The surface covered by the binder, on an NAD(P)-dependent oxidoreductase from Nonomuraea, combined one face of a helix, the loop after it and neighboring β-strands. The binder, a 78-residue miniprotein, met it mainly with strands of its own. All structures and outcomes here came from computation, and no affinity was measured.

Target sequence: MLADSRVLIVGYGSIGSALERRLEGFEVEVVRVARRARDGVHAMDELPALLPEADVVVLLVPATPDTAGMVDSSFLARMKDGAVLVNAARGGIVDTDALLAELKTGRLRAALDVTAPEPLPEGHPSGARPAC

Starting binder: EFEVRVSSPRGREPPRLVSRAELERMIEEARREVEGYQRGSAVLLSEDRALAIFYYYDPERGEDDAWIILARLRPPSQ

Here is the predicted structure of the unmutated complex.
């Protein structure tokens, strides 16, 4: 029941709705963000107000010029202590230096996209993409 | 030991206590189950928690789906 719960889905489309479906019945609240507001879905410009209350932030937006660098030090500073950033999107959306600073202190954690055909060793502590 | 919760196309499972080795096998089994249809994944596996999400296209249902594994280390006994 506890803390488990507010999952902010940034880029709410077919994958986001599938994720929400599998979260159904967990003790979580799903908050949905898309480019435009609609019933039950927040607009992208509402993100700064939503971040402080999210325990998990899932990035499903495409990598475009409009989303490049979207997750910068200001974005991350709005996330609450102990939150998890889930980056399923590829390339350029996250300022890597800003994220590494937050990970180094332990304030935030990240679950990163592991899509390489080369297997990571089982039990890899980070699950991060091997590009590092 | 980790307390693990799973939600997948098979349904949501009750919480279980598993070793770290079992947790790692569960994550790999989920990955293999959706291999070939996977659209992306995100995995965090640390000393005290895990979050694994596999996003994929389910060809039998004709829609996207996900496999979610959440785990946290059980607190020491008091």
């Amino acid at each position: 029941m506890l803390a488990d719960s507010r999952v902010l889905i940034v880029g709410y489309g077919s994958i986001g709705s599938a994720l929400e479906r599998r979260l159904e019945g967990f003790e979580v609240e799903v908050v949905r963000v898309a480019r435009r507001a609609r019933d039950g879905v927040h607009a992208m410009d509402e993100l700064p107000a939503l971040l402080p209350e999210a325990d998990v932030v899932v990035l499903l937006v495409p990598a475009t010029p409009d989303t490049a660098g979207m997750v910068d030090s200001s974005f991350l500073a709005r996330m609450k202590d102990g939150a998890v950033l889930v980056n399923a999107a590829r390339g350029g959306i996250v300022d890597t230096d800003a994220l590494l600073a937050e990970l180094k202190t332990g304030r935030l954690r990240a679950a990163l996209d592991v899509t390489a055909p080369e297997p990571l060793p089982e039990g890899h502590p980070s699950g991060a993409r091997p590009a590092c | 030991e980790f307390e693990v919760r799973v939600s997948s196309p098979r349904g949501r499972e009750p919480p279980r206590l598993v070793s770290r080795a079992e947790l790692e096998r569960m994550i790999e089994e989920a990955r293999r189950e959706v291999e070939g249809y996977q659209r992306g994944s995100a995995v965090l596996l640390s000393e005290d928690r895990a979050l694994a999400i596999f996003y994929y296209y389910d060809p039998e249902r004709g829609e996207d789906d996900a496999w979610i594994i959440l785990a946290r280390l059980r607190p020491p006994s008091q």

The target's helix presented hydrophobic Ile15, Leu19 and Leu23 alongside charged Arg21 and Arg22, and led to a loop bearing Phe26. Its strands offered Val84, Val86 and the stretch from Arg109 to Leu112. Each variant changed the running best and was compared with it.

## Variant 1: Arg39Leu

Arg39Leu left predicted binding about the same and was set aside. In the binder's third strand, both side chains packed against target Ile15, suggesting that this contact needed only a hydrocarbon surface.

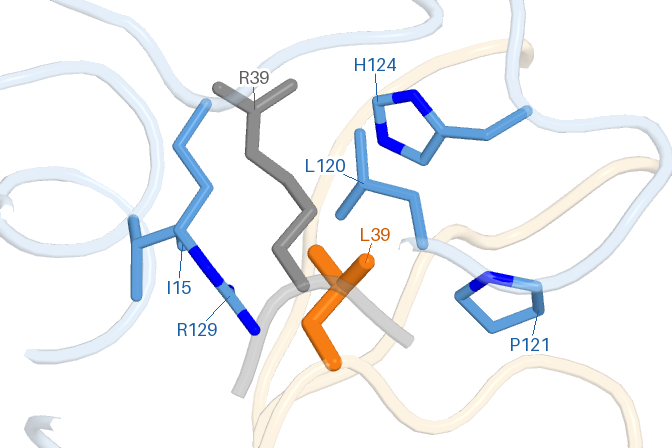
Arg39Leu near target Ile15, Leu120 and Pro121, with the old side chain gray, the new one orange and target residues blue, as in all close-ups. Only one of the repeated predictions is pictured each time, with dashes for its possible hydrogen bonds; the text counts only contacts that most of the models share.

## Variant 2: Asp64Glu

Asp64Glu made little difference to predicted binding and was not kept. The longer acid, in the fifth strand, still packed against target Ser14 and Ile15 and held its backbone hydrogen bond to Arg21. The hydrogen bond to Ser14 disappeared, as did binder Arg39's contact with Ile15, at no evident cost.

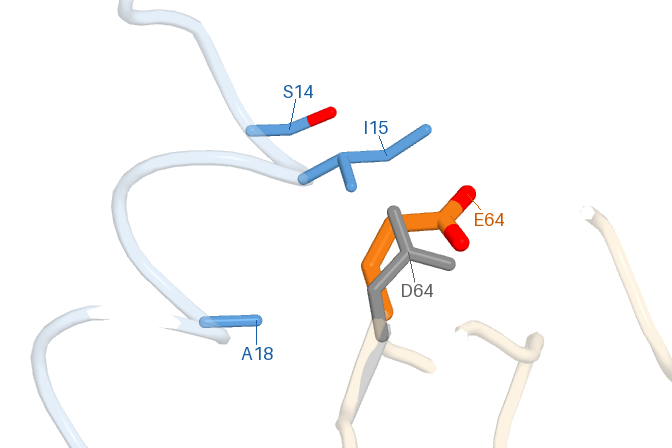
Asp64Glu beside target Ser14, Ile15 and Ala18.

## Variant 3: Ser8Thr/Tyr55Phe

Ser8Thr/Tyr55Phe was predicted to strengthen binding and became the running best. Loop position 8 only grazed target Arg22, before and after. In the fourth strand, Tyr55 had packed against target Ile15 and Leu60, and phenylalanine also reached Leu19 and Ala88. Removing the hydroxyl plausibly suited this nonpolar pocket, although neither change was tested alone.

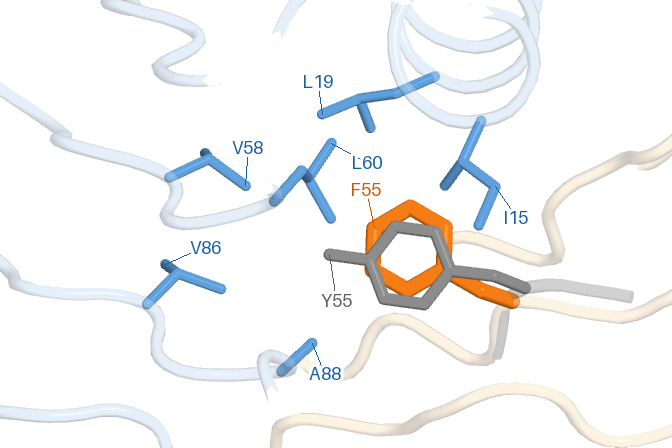
Tyr55Phe among target Ile15, Leu19, Leu60 and Ala88.

## Variant 4: Arg39Gly/Val43Phe

Arg39Gly/Val43Phe was predicted to weaken binding and was dropped. Glycine gave up the contact with target Ile15, while Phe43, also in the third strand, kept valine's backbone hydrogen bond to target Leu112 and its packing against Val114. Binder Ser41, Leu44 and Glu63 lost contacts with target Asp113, Ala110 and Arg21, respectively. Glycine's flexibility or the ring's bulk may have unsettled the strand.

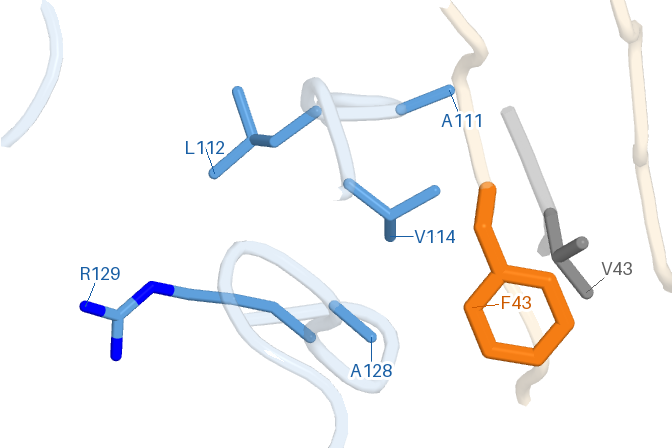
Val43Phe beside target Ala111, Leu112 and Val114.

## Variant 5: Gly40Ala/Arg61Ser

With Gly40Ala/Arg61Ser, predicted binding was essentially unchanged, and the running best stood. The added methyl group in the third strand turned a glancing contact with target Ala88 into packing, without apparent benefit. Loop position 61 had no stable target contact as either residue.

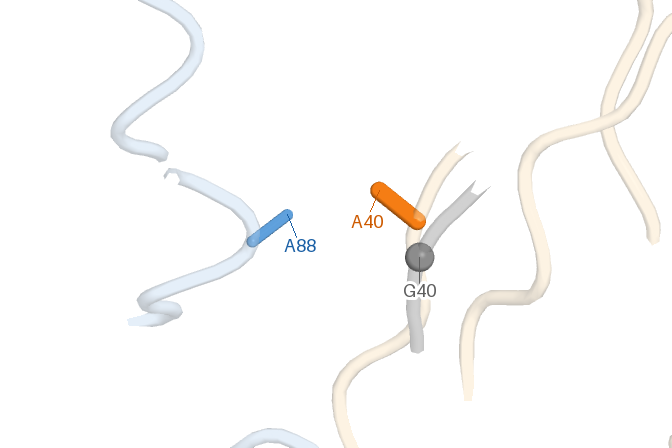
Gly40Ala next to target Ala88.

## Variant 6: Ala42Leu/Leu44Val

Ala42Leu/Leu44Val was predicted to weaken binding greatly and was discarded. In the third strand, Ala42 had rested on target Ala111, and Leu44 had spanned Arg109, Ala110 and Ala111. The variant could not be placed reliably, so its contacts were unknown. Crowding at 42 or lost reach at 44 could have been responsible.

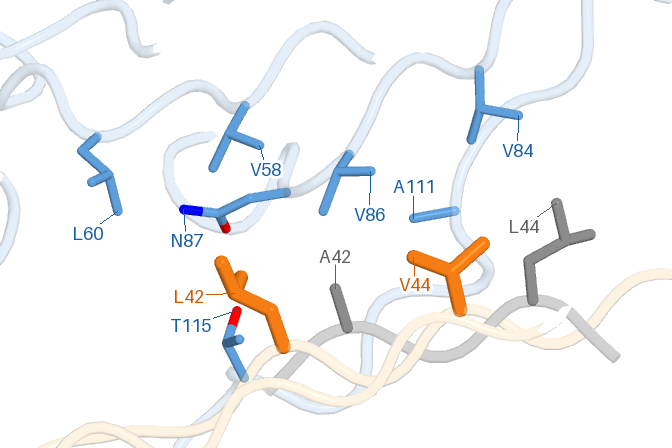
Ala42Leu/Leu44Val with target Val84, Val86, Asn87 and Ala111.

## Variant 7: Leu44Ile/Leu51Met/Glu63His

Weaker binding was predicted for Leu44Ile/Leu51Met/Glu63His, which was not kept. Ile44 retained target Ala110 and Ala111 but lost Arg109, and Met51, in the fourth strand, only brushed Val86, where leucine had packed. In the fifth strand, His63 gave up glutamate's salt bridge to target Arg21.

The binder also shifted, losing the polar links from its Ser46 and Asp48 to target Arg109 and the packing of its Val43 on Val114. Loosening at both target arginines offered a plausible explanation.

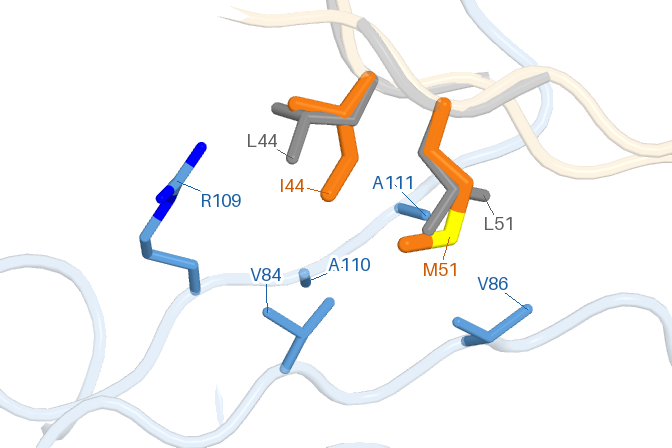
Leu44Ile/Leu51Met near target Val84, Val86 and Arg109 to Ala111, with the old binder laid onto the new pose.

## Variant 8: Ser7Thr/Ser41Met/Phe55Ile

Ser7Thr/Ser41Met/Phe55Ile was also predicted to weaken binding and was set aside. Thr7, in the first strand, kept serine's packing but lost its hydrogen bond to the backbone of target Arg22. Met41 exchanged a hydrogen bond to target Asp113 for packing on Asp113 and Thr115. Ile55 reached only Ile15 of the target pocket, probably leaving it underfilled. Contacts elsewhere were both gained and lost.

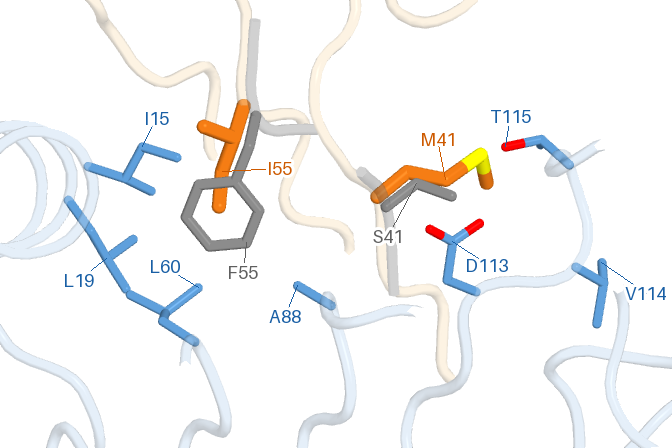
Ser41Met/Phe55Ile with target Ile15, Leu19, Leu60, Ala88, Asp113 and Thr115.

## Variant 9: Ser7Lys/Ala42Leu/Ile68Lys

Ser7Lys/Ala42Leu/Ile68Lys was predicted to weaken binding sharply and was discarded. No dependable pose emerged. Ser7 had lain against target Arg22 and Phe26, and Ile68, in the fifth strand, against Leu19, Arg22 and Leu23. Lysines there would bring positive charge to a largely hydrophobic patch beside an arginine. Ala42Leu, shared with variant 6, was another suspect.

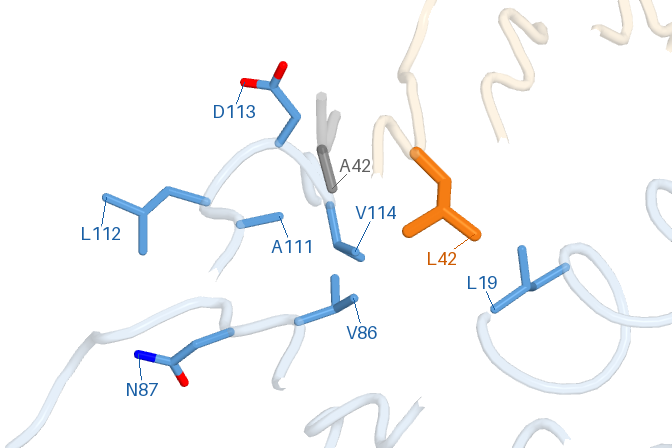
Ala42Leu with target Val86, Asn87, Ala111 and Leu112.

## Variant 10: Val6Ala/Ala42Val/Leu70Tyr

For Val6Ala/Ala42Val/Leu70Tyr, the prediction was weaker binding, and the running best stood. Position 6, in the first strand, went from no stable contact to grazing target Phe26. Val42 added target Val86, Ala88 and Leu112 to alanine's contact with Ala111, but neighboring Ser41 lost its hydrogen bond to Asp113, perhaps through crowding. In the fifth strand, Tyr70 kept leucine's contact with target Leu2 but lost Phe26, which binder Arg12 also left and Ile68 picked up.

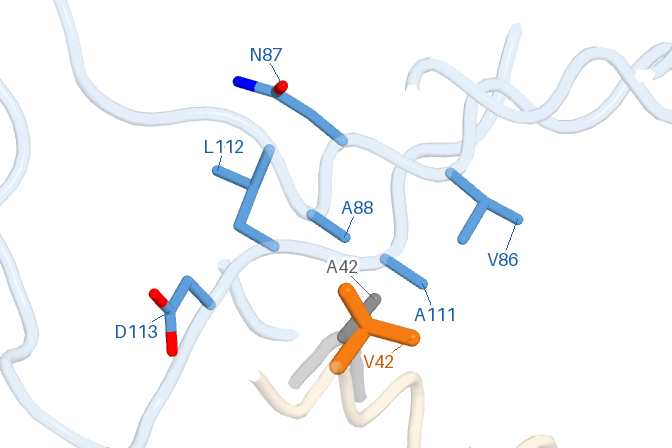
Ala42Val among target Val86, Ala88, Ala111 and Leu112.

## Variant 11: Arg12Leu

Arg12Leu was predicted to strengthen binding and was carried forward. From a binder loop, arginine had hydrogen-bonded to the backbone of target Glu24 and Gly25 while packing against Gly25 and Phe26. Leucine kept only the packing, and binder Leu51 loosened from target Val86. A compact hydrophobic side chain apparently suited this site better than a flexible, charged one, whose exposed hydrogen bonds had to compete with water.

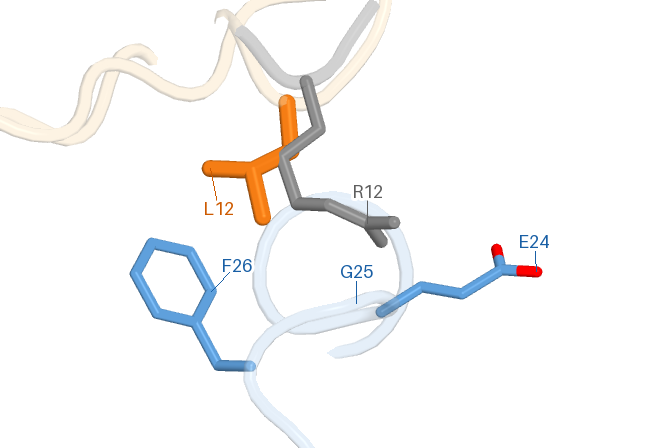
Arg12Leu against target Glu24, Gly25 and Phe26.

## Variant 12: Ser41Ala/Arg49Leu

Stronger binding was predicted for Ser41Ala/Arg49Leu, making it the running best. Ala41 surrendered the hydrogen bond to target Asp113 and touched that region only lightly. In the fourth strand, Leu49 preserved arginine's packing against target Met1 and Arg109 while removing a positive charge next to Arg109. Relief of that repulsion was a likely contributor, though not isolated. Binder Arg72 also gained target Met1, while Val43 lost Val114.

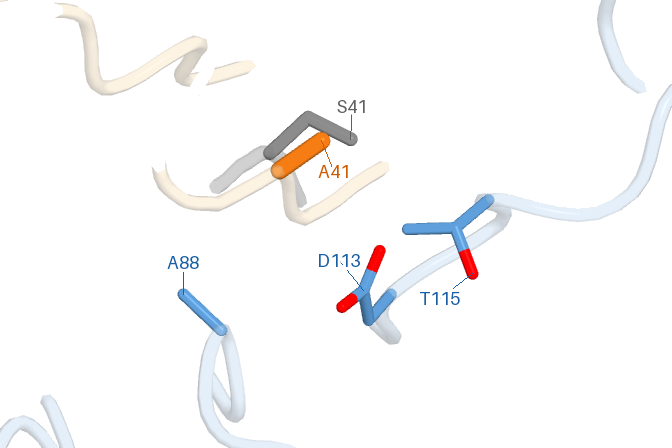
Ser41Ala near target Ala88, Asp113 and Thr115.

## Variant 13: Arg5Ile/Glu63Tyr/Asp64Met

Arg5Ile/Glu63Tyr/Asp64Met was predicted to weaken binding substantially and was dropped. Ile5, in the first strand, packed on target Phe26 as arginine had. Tyr63 replaced the salt bridge to target Arg21 with packing, and Met64 kept aspartate's contacts except the hydrogen bond to Ser14. Since variant 2 had tolerated losing that bond, removing two negative charges near the target's arginines seemed the likelier cause.

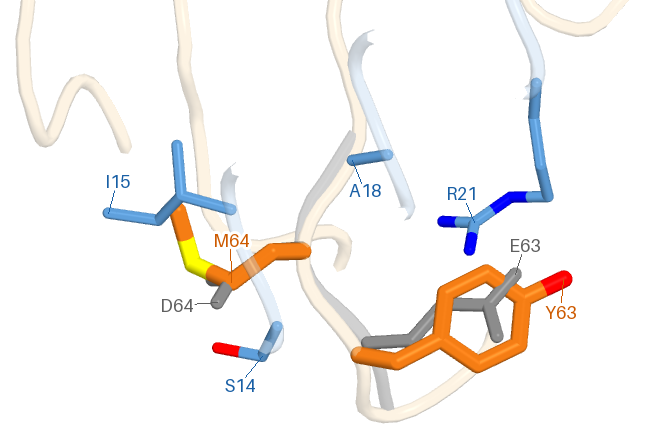
Glu63Tyr/Asp64Met beside target Ser14, Ile15, Ala18 and Arg21.

## Variant 14: Leu12Phe/Phe55Met

Leu12Phe/Phe55Met was predicted to weaken binding and was not adopted. Phe12 matched leucine's contacts with target Gly25 and Phe26, whereas Met55 held Ile15 and Leu60 but lost Leu19 and Ala88. A flexible chain probably filled the pocket less well than a ring, even though binder Ala66 and Ile68 gained contacts with target Leu19 and Phe26, respectively.

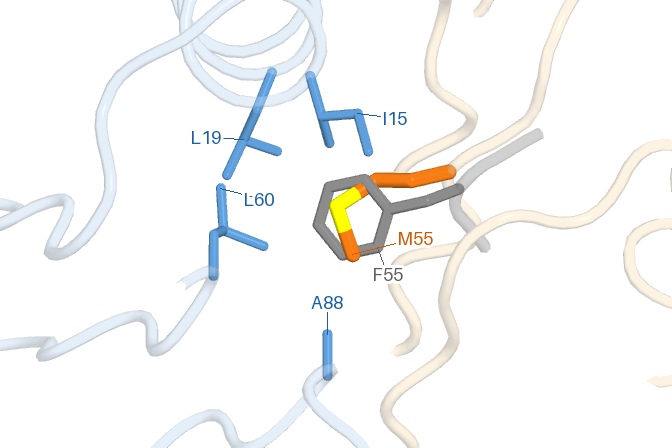
Phe55Met among target Ile15, Leu19, Leu60 and Ala88.

## Variant 15: Ile27Lys/Phe55Leu

The running best stood after Ile27Lys/Phe55Leu, which was predicted to weaken binding. Position 27, in the binder's helix, had no stable target contact either way, though an indirect effect remained possible. Leu55 reached only target Ile15, again suggesting an underfilled pocket. Binder Glu63 also lost its salt bridge to target Arg21, while Ile68 gained Phe26.

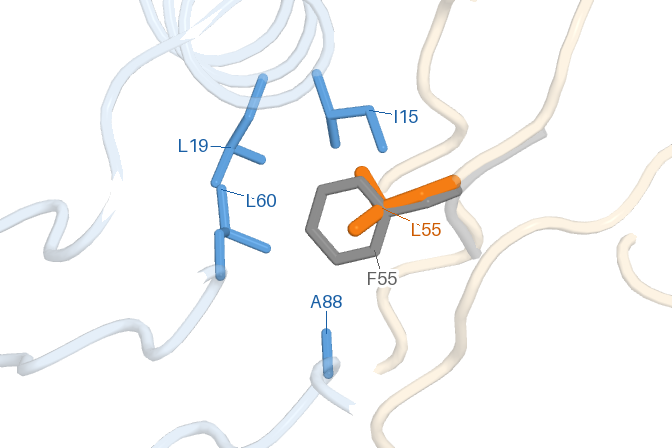
Phe55Leu among target Ile15, Leu19, Leu60 and Ala88.

## Variant 16: Glu1Gln/Arg39Leu/Leu51Met

Glu1Gln/Arg39Leu/Leu51Met was predicted to strengthen binding and became the running best. Position 1 stayed clear of the target, and Leu39 packed on target Ile15 as arginine had. Met51 settled against target Val84, where leucine had only skimmed Val84, Val86 and Ala111. That closer fit may have helped, but the credit was uncertain: Arg39Leu alone had been neutral earlier, and Leu51Met had been part of the unfavorable variant 7.

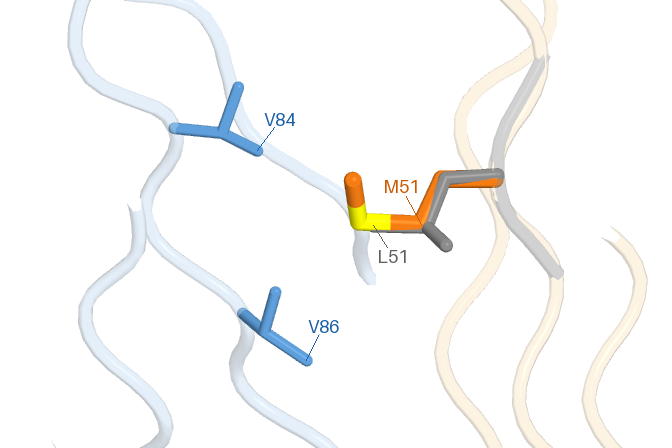
Leu51Met beside target Val84 and Val86.

## Variant 17: Leu12Ala/Ser46Asn

Leu12Ala/Ser46Asn was predicted to weaken binding and was set aside. Ala12 kept target Gly25 but no longer reached Phe26, and Asn46, in a loop, lost serine's hydrogen bond to target Arg109. Either loss could have mattered. Binder Arg5 gained a hydrogen bond to the backbone of target Gly25, while Glu3 lost contact with Met1.

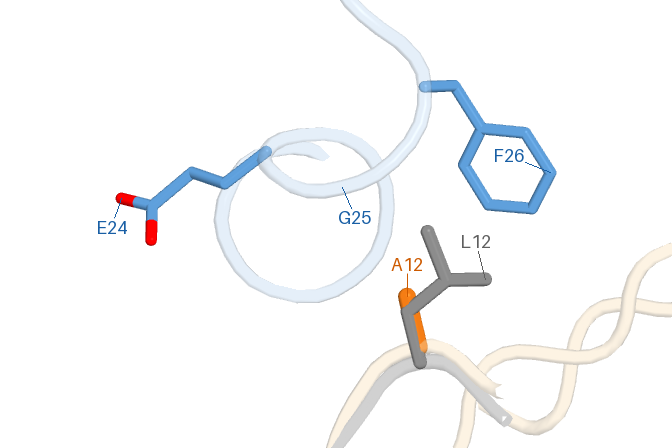
Leu12Ala against target Glu24, Gly25 and Phe26.

## Variant 18: Thr8Pro/Asp48Ala/Ile68Ser

Thr8Pro/Asp48Ala/Ile68Ser was predicted to weaken binding severely and was discarded. Its placement was too uncertain to read contacts from. Thr8 had made a backbone hydrogen bond to target Arg22, which proline might disrupt. Alanine could not replace loop residue Asp48's salt bridge to target Arg109, and serine offered little to cover target Leu19 and Leu23. Any of these could have contributed.

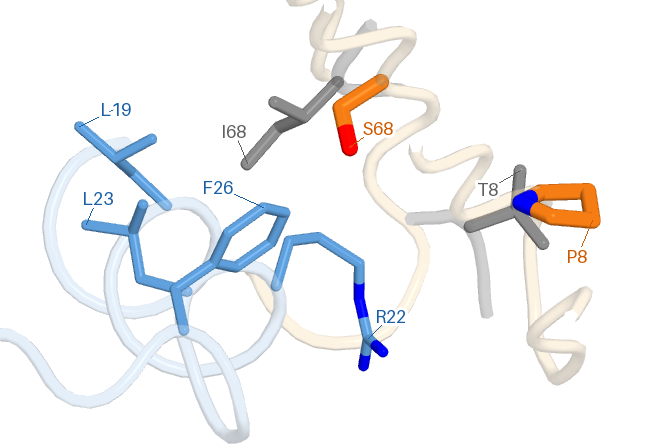
Thr8Pro/Ile68Ser near target Leu19, Arg22, Leu23 and Phe26, with the variant laid onto the earlier design's pose.

## What the predictions favored

The best design was variant 16, carrying Glu1Gln/Ser8Thr/Arg12Leu/Arg39Leu/Ser41Ala/Arg49Leu/Leu51Met/Tyr55Phe. Its interface was modelled confidently, and it was predicted to bind far more strongly than the starting binder.

Final binder: QFEVRVSTPRGLEPPRLVSRAELERMIEEARREVEGYQLGAAVLLSEDLAMAIFFYYDPERGEDDAWIILARLRPPSQ

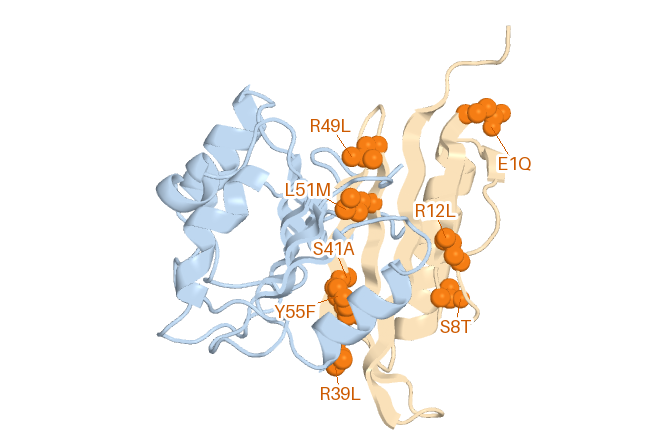
The final complex, with the target pale blue, the binder pale orange and side chains that differ from the start as orange spheres.

The predictions favored hydrophobic side chains of the right size: Phe55 in the pocket of target Ile15, Leu19, Leu60 and Ala88, Ile68 on target Leu19 and Leu23, and Leu12 and Leu70 on target Phe26. Along the target's strands, they favored small Ala41 and Ala42, with Leu44 and Met51 packing nearby and the backbone of Val43 bonded to target Leu112.

Around this core, they favored complementing the target's arginines, with Glu63 at Arg21, Asp65 and Ser7 at Arg22, and Ser46, Asp48 and uncharged Leu49 at Arg109. Position 64 accepted either acid.

Although most evidence came from combined changes, the predictions argued against enlarging position 42, replacing the ring at 55, making 68 polar, or stripping acids from beside the target's arginines.